Fitting a nanobody to PilZ

This site on PilZ, a type 4 fimbrial biogenesis protein from Gammaproteobacteria, poses a problem of mixed chemistry. Its strands and neighboring helix set greasy side chains beside charged and polar groups, and a binder must cover the former without stranding the latter away from water.

Target sequence: MSEQNLAIQSGIVRLDIADRAELCAAYMPFITNGGLFVKQQYLTNAYYDMGADVFLLMHLVEQNERMPVAGKVVWVTPRNTGSPRPPGIGVQFAAQDNGATQQRLETLLAGMLENRRTSYTM

Starting nanobody: QVQLQESGGGLVQAGGSLRLSCTTSGFTISNAIVSWFRQAPGEEREFVGRIINLIGSTRYADSVKGRFTISRDNAKNTFYLQMNSLKTEDTAVYYCAAFVAEDKELYWGQGTQVTVSS

Folding the sequences together gives this model.
Amino acid sequence: MSEQNLAIQSGIVRLDIADRAELCAAYMPFITNGGLFVKQQYLTNAYYDMGADVFLLMHLVEQNERMPVAGKVVWVTPRNTGSPRPPGIGVQFAAQDNGATQQRLETLLAGMLENRRTSYTM
Amino acid sequence: QVQLQESGGGLVQAGGSLRLSCTTSGFTISNAIVSWFRQAPGEEREFVGRIINLIGSTRYADSVKGRFTISRDNAKNTFYLQMNSLKTEDTAVYYCAAFVAEDKELYWGQGTQVTVSS
């Protein structure tokens, strides 16, 4: 069994955020504690139901920063729905980190959320 | 250096119970995921269950749901696998594994043998 398959069974989702524009598109500011949309490409063929607990290993590429984030699936965009939005899952950040993930991401996005024109979930 | 050490394995009769321990060191466990896997001779490693330590969330393979429970004692840096209603098909080497976010790696213990006799 590959290491990737073992990590998926453990609920680990690895994703790269290439730049601040990608982060802005993925970030879900209306979710309590903040949230992040994870495109299906990072989930491989794994299926995640609403309410599932997941662990995100988020790589902020421009910052060369890796953020471990526990969270819960609160949004699902299914494949093949005819929707213009990419398939994937929205993950609400767990409150147990006292808002550290939310604060870090909102600092990186300072000002962009109020003026953004697109998001993966809107 | 990241280290995991399993203990508590042994011989037990079917229907019995056993508690395995996984003692960890060399990393900050708060954001760790700790998983249990098992491997019978000639087979690939099989997922048993995991705990997302920060939030205490557990998940189990269907084959062990209702019989096995993962818990932790963060003060001792130790994770437990309580195995109840054991079956001969549970015979395997049991491994704990930790995903350490800083390293982007899955670290393994050495394994502990569990043998369930009929």

Numbering is sequential along each chain and follows no antibody scheme. Each round mutates the running best, initially the starting nanobody. All structures and binding effects come from computation rather than measurement.

Problem 1. What does R50Q, in the binder's CDR2, do?

Solution. Predicted affinity decreases sharply. Arginine lies against target S10 and hydrogen-bonds to its backbone. The glutamine variant has no reliable pose, so the cause is unclear.

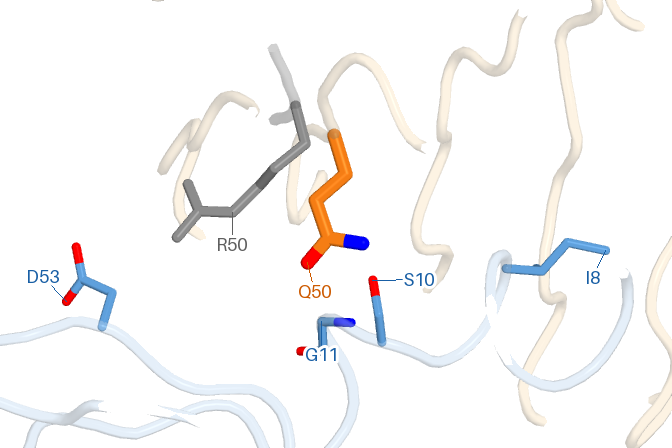
R50Q near target S10 and D53, with the old side chain gray, the new one orange and target residues blue. Each close-up shows one of several predicted models, with close polar atoms joined by dashes; the description keeps to bonds found in a majority of the models.

Problem 2. How does S57R in CDR2 fare?

Solution. There is a large decrease in predicted affinity. Serine hydrogen-bonds to target D53. Arginine could in principle pair with that acid, but the variant cannot be placed with confidence, perhaps because there is little room.

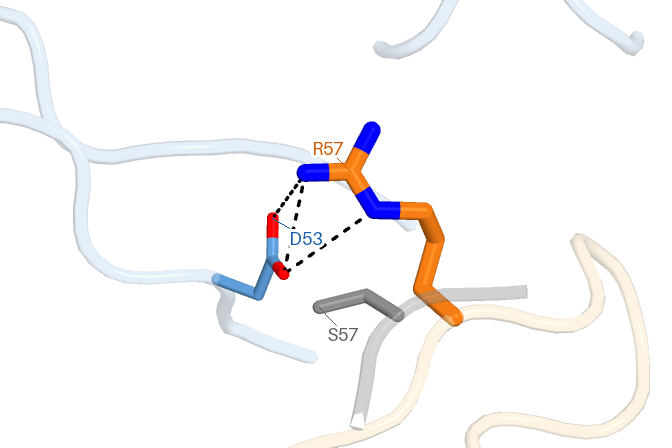
S57R beside target D53.

Problem 3. What follows from I52Q in CDR2 with L106D in CDR3?

Solution. Predicted affinity decreases steeply, and the pose becomes uncertain. Binder I52 rests on target D53, V54 and F55, while binder L106 grazes target E3 and L6. Both mutations replace hydrocarbon with polar groups, and either could be responsible.

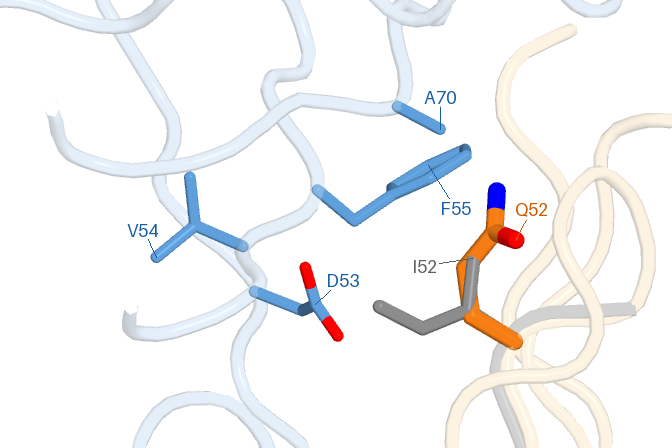
I52Q, laid onto the earlier design's pose, near target D53, V54 and F55.

Problem 4. What about I52H alone?

Solution. Predicted affinity decreases greatly, with no dependable pose. The flat, polar ring is probably a poor substitute for isoleucine against target V54 and F55.

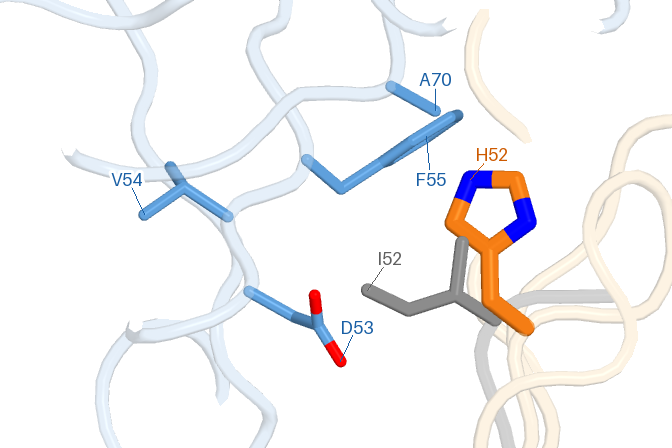
I52H near target D53, V54 and F55.

Problem 5. How do I55F in CDR2 and K104V in CDR3 fare together?

Solution. The pair decreases predicted affinity sharply and leaves the binding geometry unresolved. Binder I55 nestles among target D53, A70 and Q96, whereas binder K104 has no steady partner. Crowding by phenylalanine is plausible, but this round cannot separate the mutations.

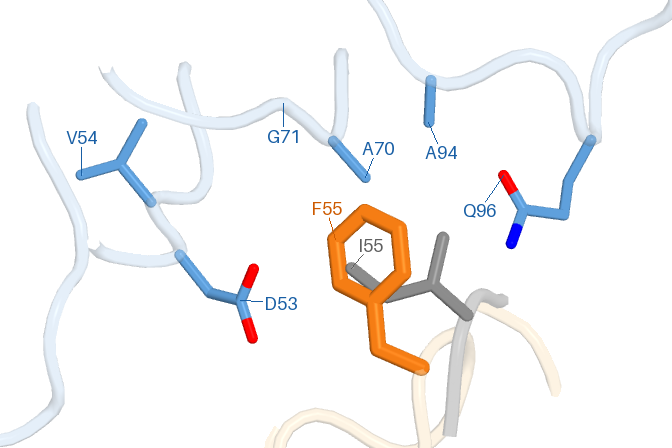
I55F near target D53, A70 and Q96.

Problem 6. What does K104F do?

Solution. Predicted affinity increases, and this variant becomes the running best. Where lysine makes no lasting contact, phenylalanine lies against target L57, R66, M67 and P68, with a backbone hydrogen bond to target R14. Burying the ring on this largely nonpolar patch probably explains the gain. Meanwhile, binder F99 trades target L57 for A7.

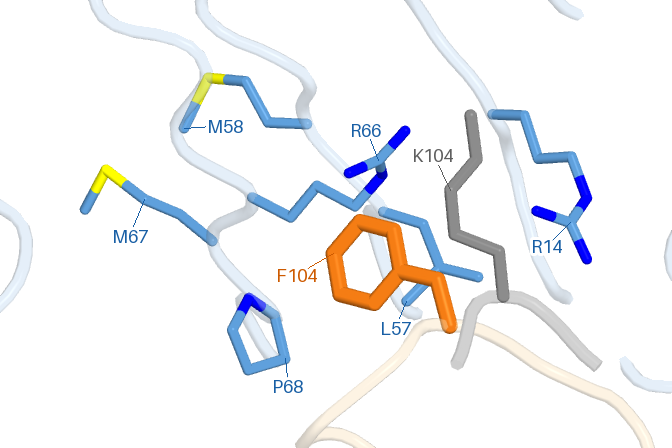
K104F among target R14, L57, R66, M67 and P68.

Problem 7. What happens with L106D by itself?

Solution. Predicted affinity decreases heavily. Leucine's contact with target E3 gives way to a salt bridge with target R14, and binder F104 loses target M67. The new ion pair may not repay the cost of stripping water from a carboxylate near another acid.

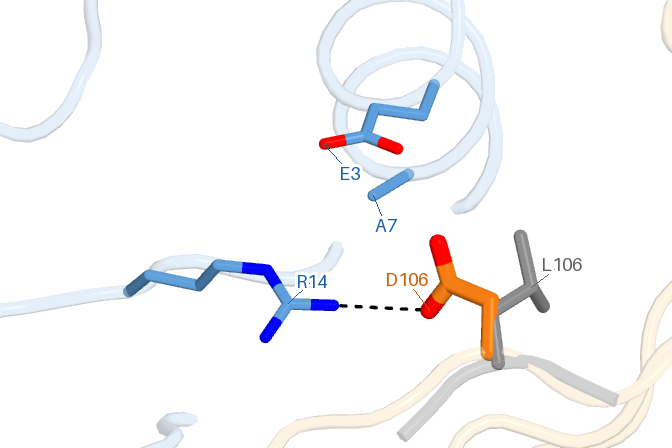
L106D near target E3, A7 and R14.

Problem 8. What is the effect of S57W with F104H?

Solution. A large decrease in predicted affinity follows, without a trustworthy pose. Tryptophan removes the small hydroxyl that bonds to target D53, and histidine offers a more polar ring to the patch around target L57. Either may do the harm.

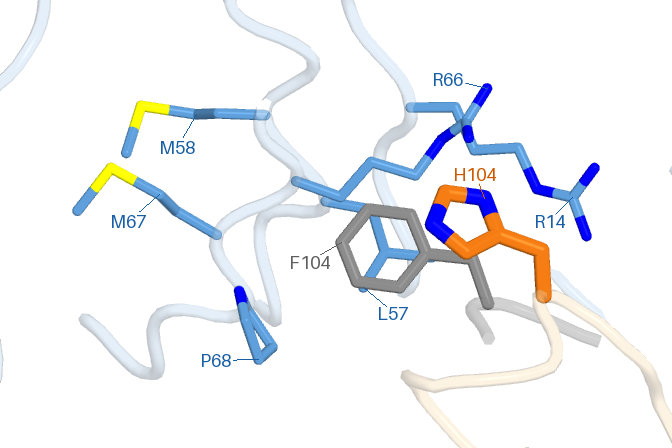
F104H near target L57, R66, M67 and P68.

Problem 9. How do R59K in CDR2 and F99I in CDR3 fare?

Solution. Predicted affinity increases greatly, and both join K104F in the running best. Lysine only brushes target Q9, whose backbone the arginine hydrogen-bonds. Isoleucine keeps phenylalanine's contact with target I12 and exchanges target A7 for L57. A better fit on these aliphatic side chains is plausible, though neither mutation is tested alone.

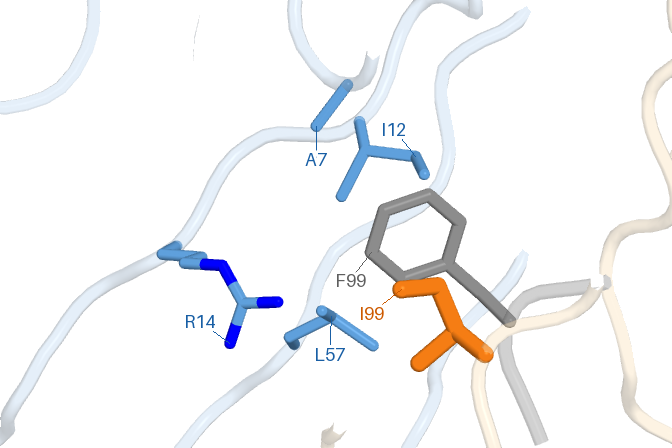
F99I near target A7, I12 and L57.

Problem 10. What follows from I52E with I99V?

Solution. Predicted affinity decreases sharply, and the pose shifts. Glutamate keeps target F55 but loses D53 and V54, while the shorter valine loses target I12 and scarcely reaches R14 and L57. Hydrogen bonds from binder S35 to target S10 and binder S57 to target D53 also vanish. Repulsion from D53 and looser packing may both contribute.

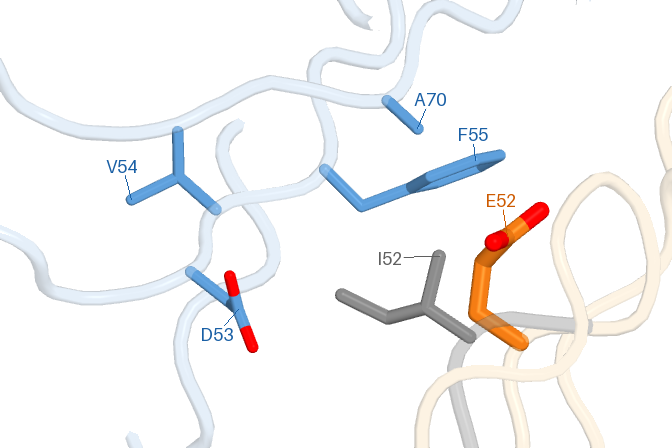
I52E near target D53, V54 and F55.

Problem 11. What does R50S do?

Solution. Predicted affinity is about unchanged, and the running best keeps arginine. Serine preserves both the packing against target S10 and the hydrogen bond to its backbone, so length and charge seem dispensable here. The contacts do not explain why glutamine fares so differently in the starting nanobody.

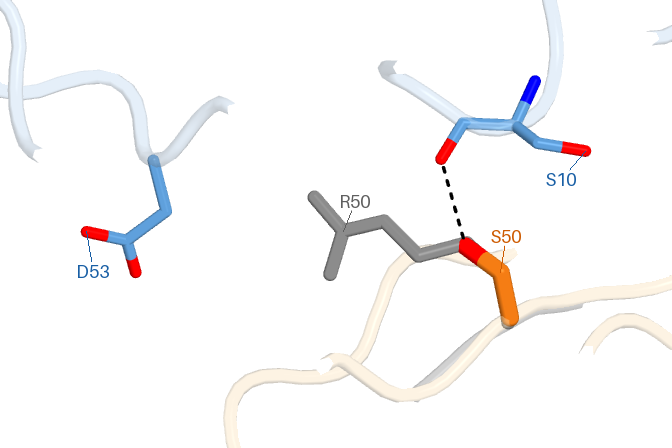
R50S near target S10 and D53.

Problem 12. How does N31Y in CDR1 fare?

Solution. It decreases predicted affinity. Tyrosine touches target P68 and D97 but gives up asparagine's hydrogen bond to the P68 backbone. Although binder K59 gains a bond to target Q9, binder S35 loses its bond to target S10, and binder I52 leaves target D53 and V54. The larger ring may unsettle the wider interface.

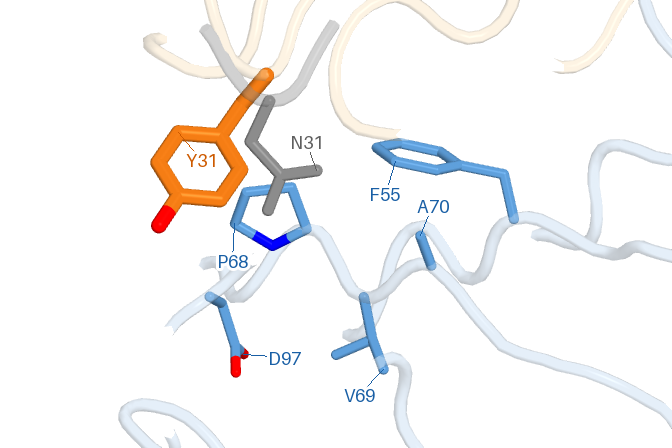
N31Y near target P68 and D97.

Problem 13. What is the effect of I99W?

Solution. Predicted affinity decreases. Tryptophan retains target I12 and reaches L6 and A7 on the target helix, but abandons target L57. Phenylalanine also lacks that contact once binder F104 is present, suggesting that isoleucine suits this space better than a ring does.

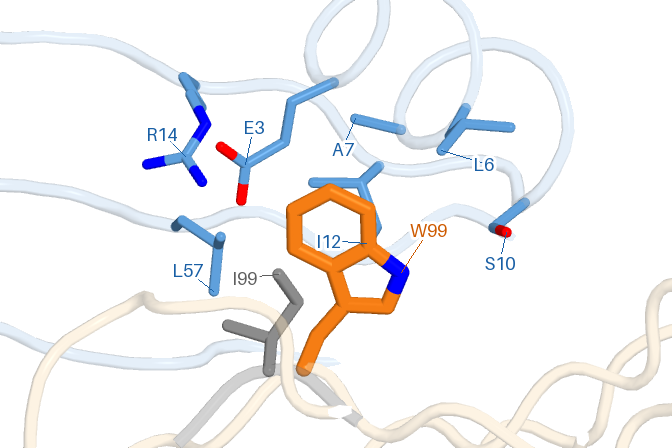
I99W near target L6, A7, I12 and L57.

Problem 14. What happens with I52A?

Solution. The decrease in predicted affinity is large. Alanine still meets target F55 but no longer D53 or V54, and nearby contacts rearrange, with binder L54 losing target Q96. Since alanine adds no polarity, this position appears to need isoleucine's bulk as well as its greasiness.

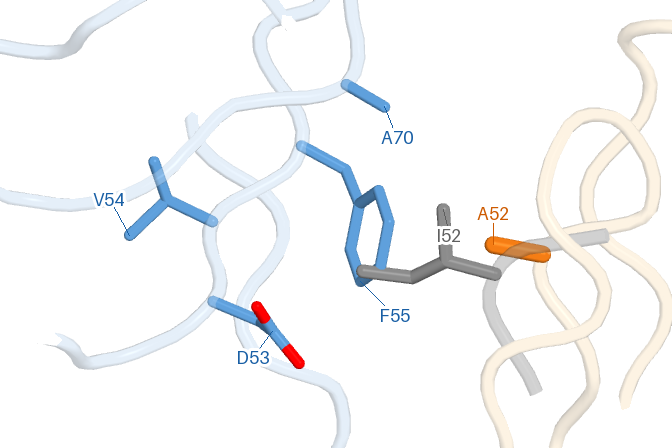
I52A near target D53, V54 and F55.

Problem 15. What does L106W do?

Solution. Predicted affinity increases, and the mutation enters the running best. Leucine only skims target E3, whereas tryptophan spreads across target E3, L6 and I12. Binder I33 also gains target S10, and binder K59 bonds to the backbone of target Q9. The broad ring probably covers nonpolar surface that neither leucine nor aspartate can.

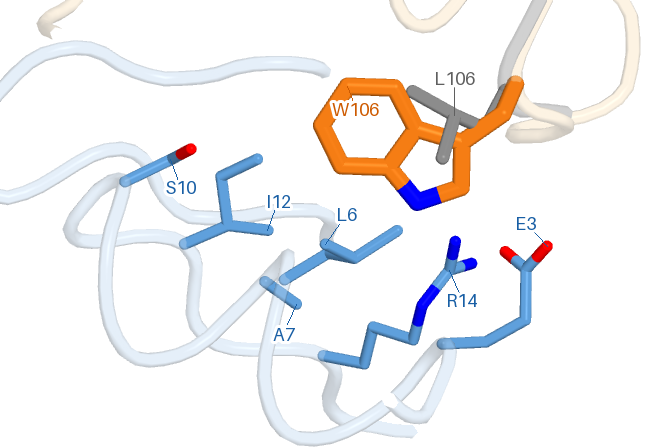
L106W near target E3, L6 and I12.

Problem 16. How do I33P in CDR1 and I55T in CDR2 fare?

Solution. Together they decrease predicted affinity. Proline holds target I12 and F55 but loses S10, and threonine holds target Q96 but loses D53 and A70. Binder N31 also loses its hydrogen bond to target P68. Reduced packing or an altered loop backbone could be responsible, and each mutation's share is unknown.

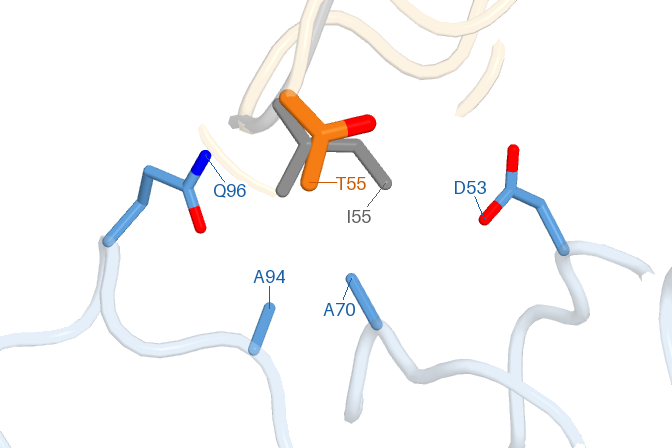
I55T near target D53, A70 and Q96.

Problem 17. What follows from E102S in CDR3?

Solution. Predicted affinity stays about level, so glutamate remains. Both side chains make only glancing contact with target R66, suggesting that this position contributes little.

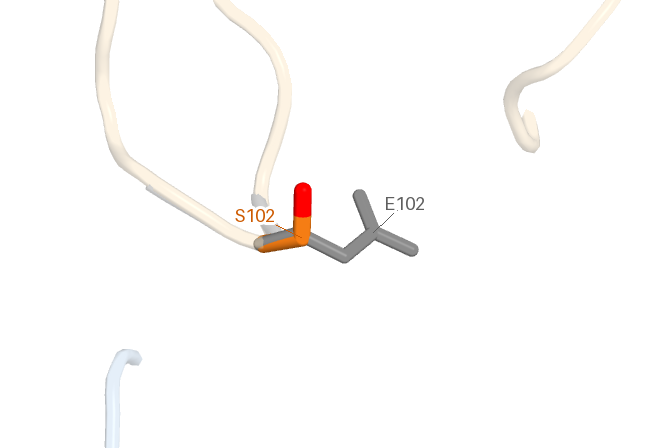
E102S, with no target residue close enough to be drawn.

The best design overall carries R59K, F99I, K104F and L106W. Its interface is modelled with confidence, and its predicted affinity is far above that of the start.

Final sequence: QVQLQESGGGLVQAGGSLRLSCTTSGFTISNAIVSWFRQAPGEEREFVGRIINLIGSTKYADSVKGRFTISRDNAKNTFYLQMNSLKTEDTAVYYCAAIVAEDFEWYWGQGTQVTVSS

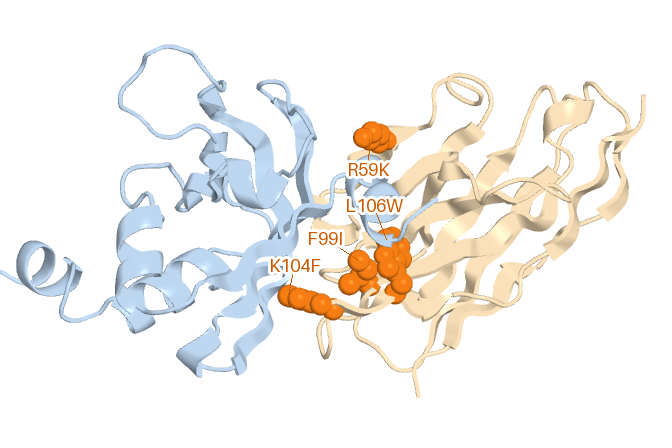
The final complex, with the target pale blue, the binder pale orange and side chains that differ from the start as orange spheres.

Against PilZ, the predictions favor nonpolar side chains sized to each patch. In CDR3, that means phenylalanine at 104 over target L57, M67 and P68, tryptophan at 106 across target L6 and I12, and isoleucine rather than tryptophan at 99. In CDR2, they favor isoleucine at 52 against target V54 and F55. Isoleucine also looks suitable at binder 33 and 55, though that evidence comes from paired mutations.

Around this packing, they favor compact hydrogen-bonding groups: binder N31 to the backbone of target P68, binder S35 to target S10, and binder S57 to target D53. Binder position 50 accepts arginine or serine, and 102 accepts glutamate or serine. The binder changes to avoid, by these predictions, are a small or polar residue at 52, bulk at 31 or 57, glutamine at 50, and aspartate at 106, even though it forms a salt bridge.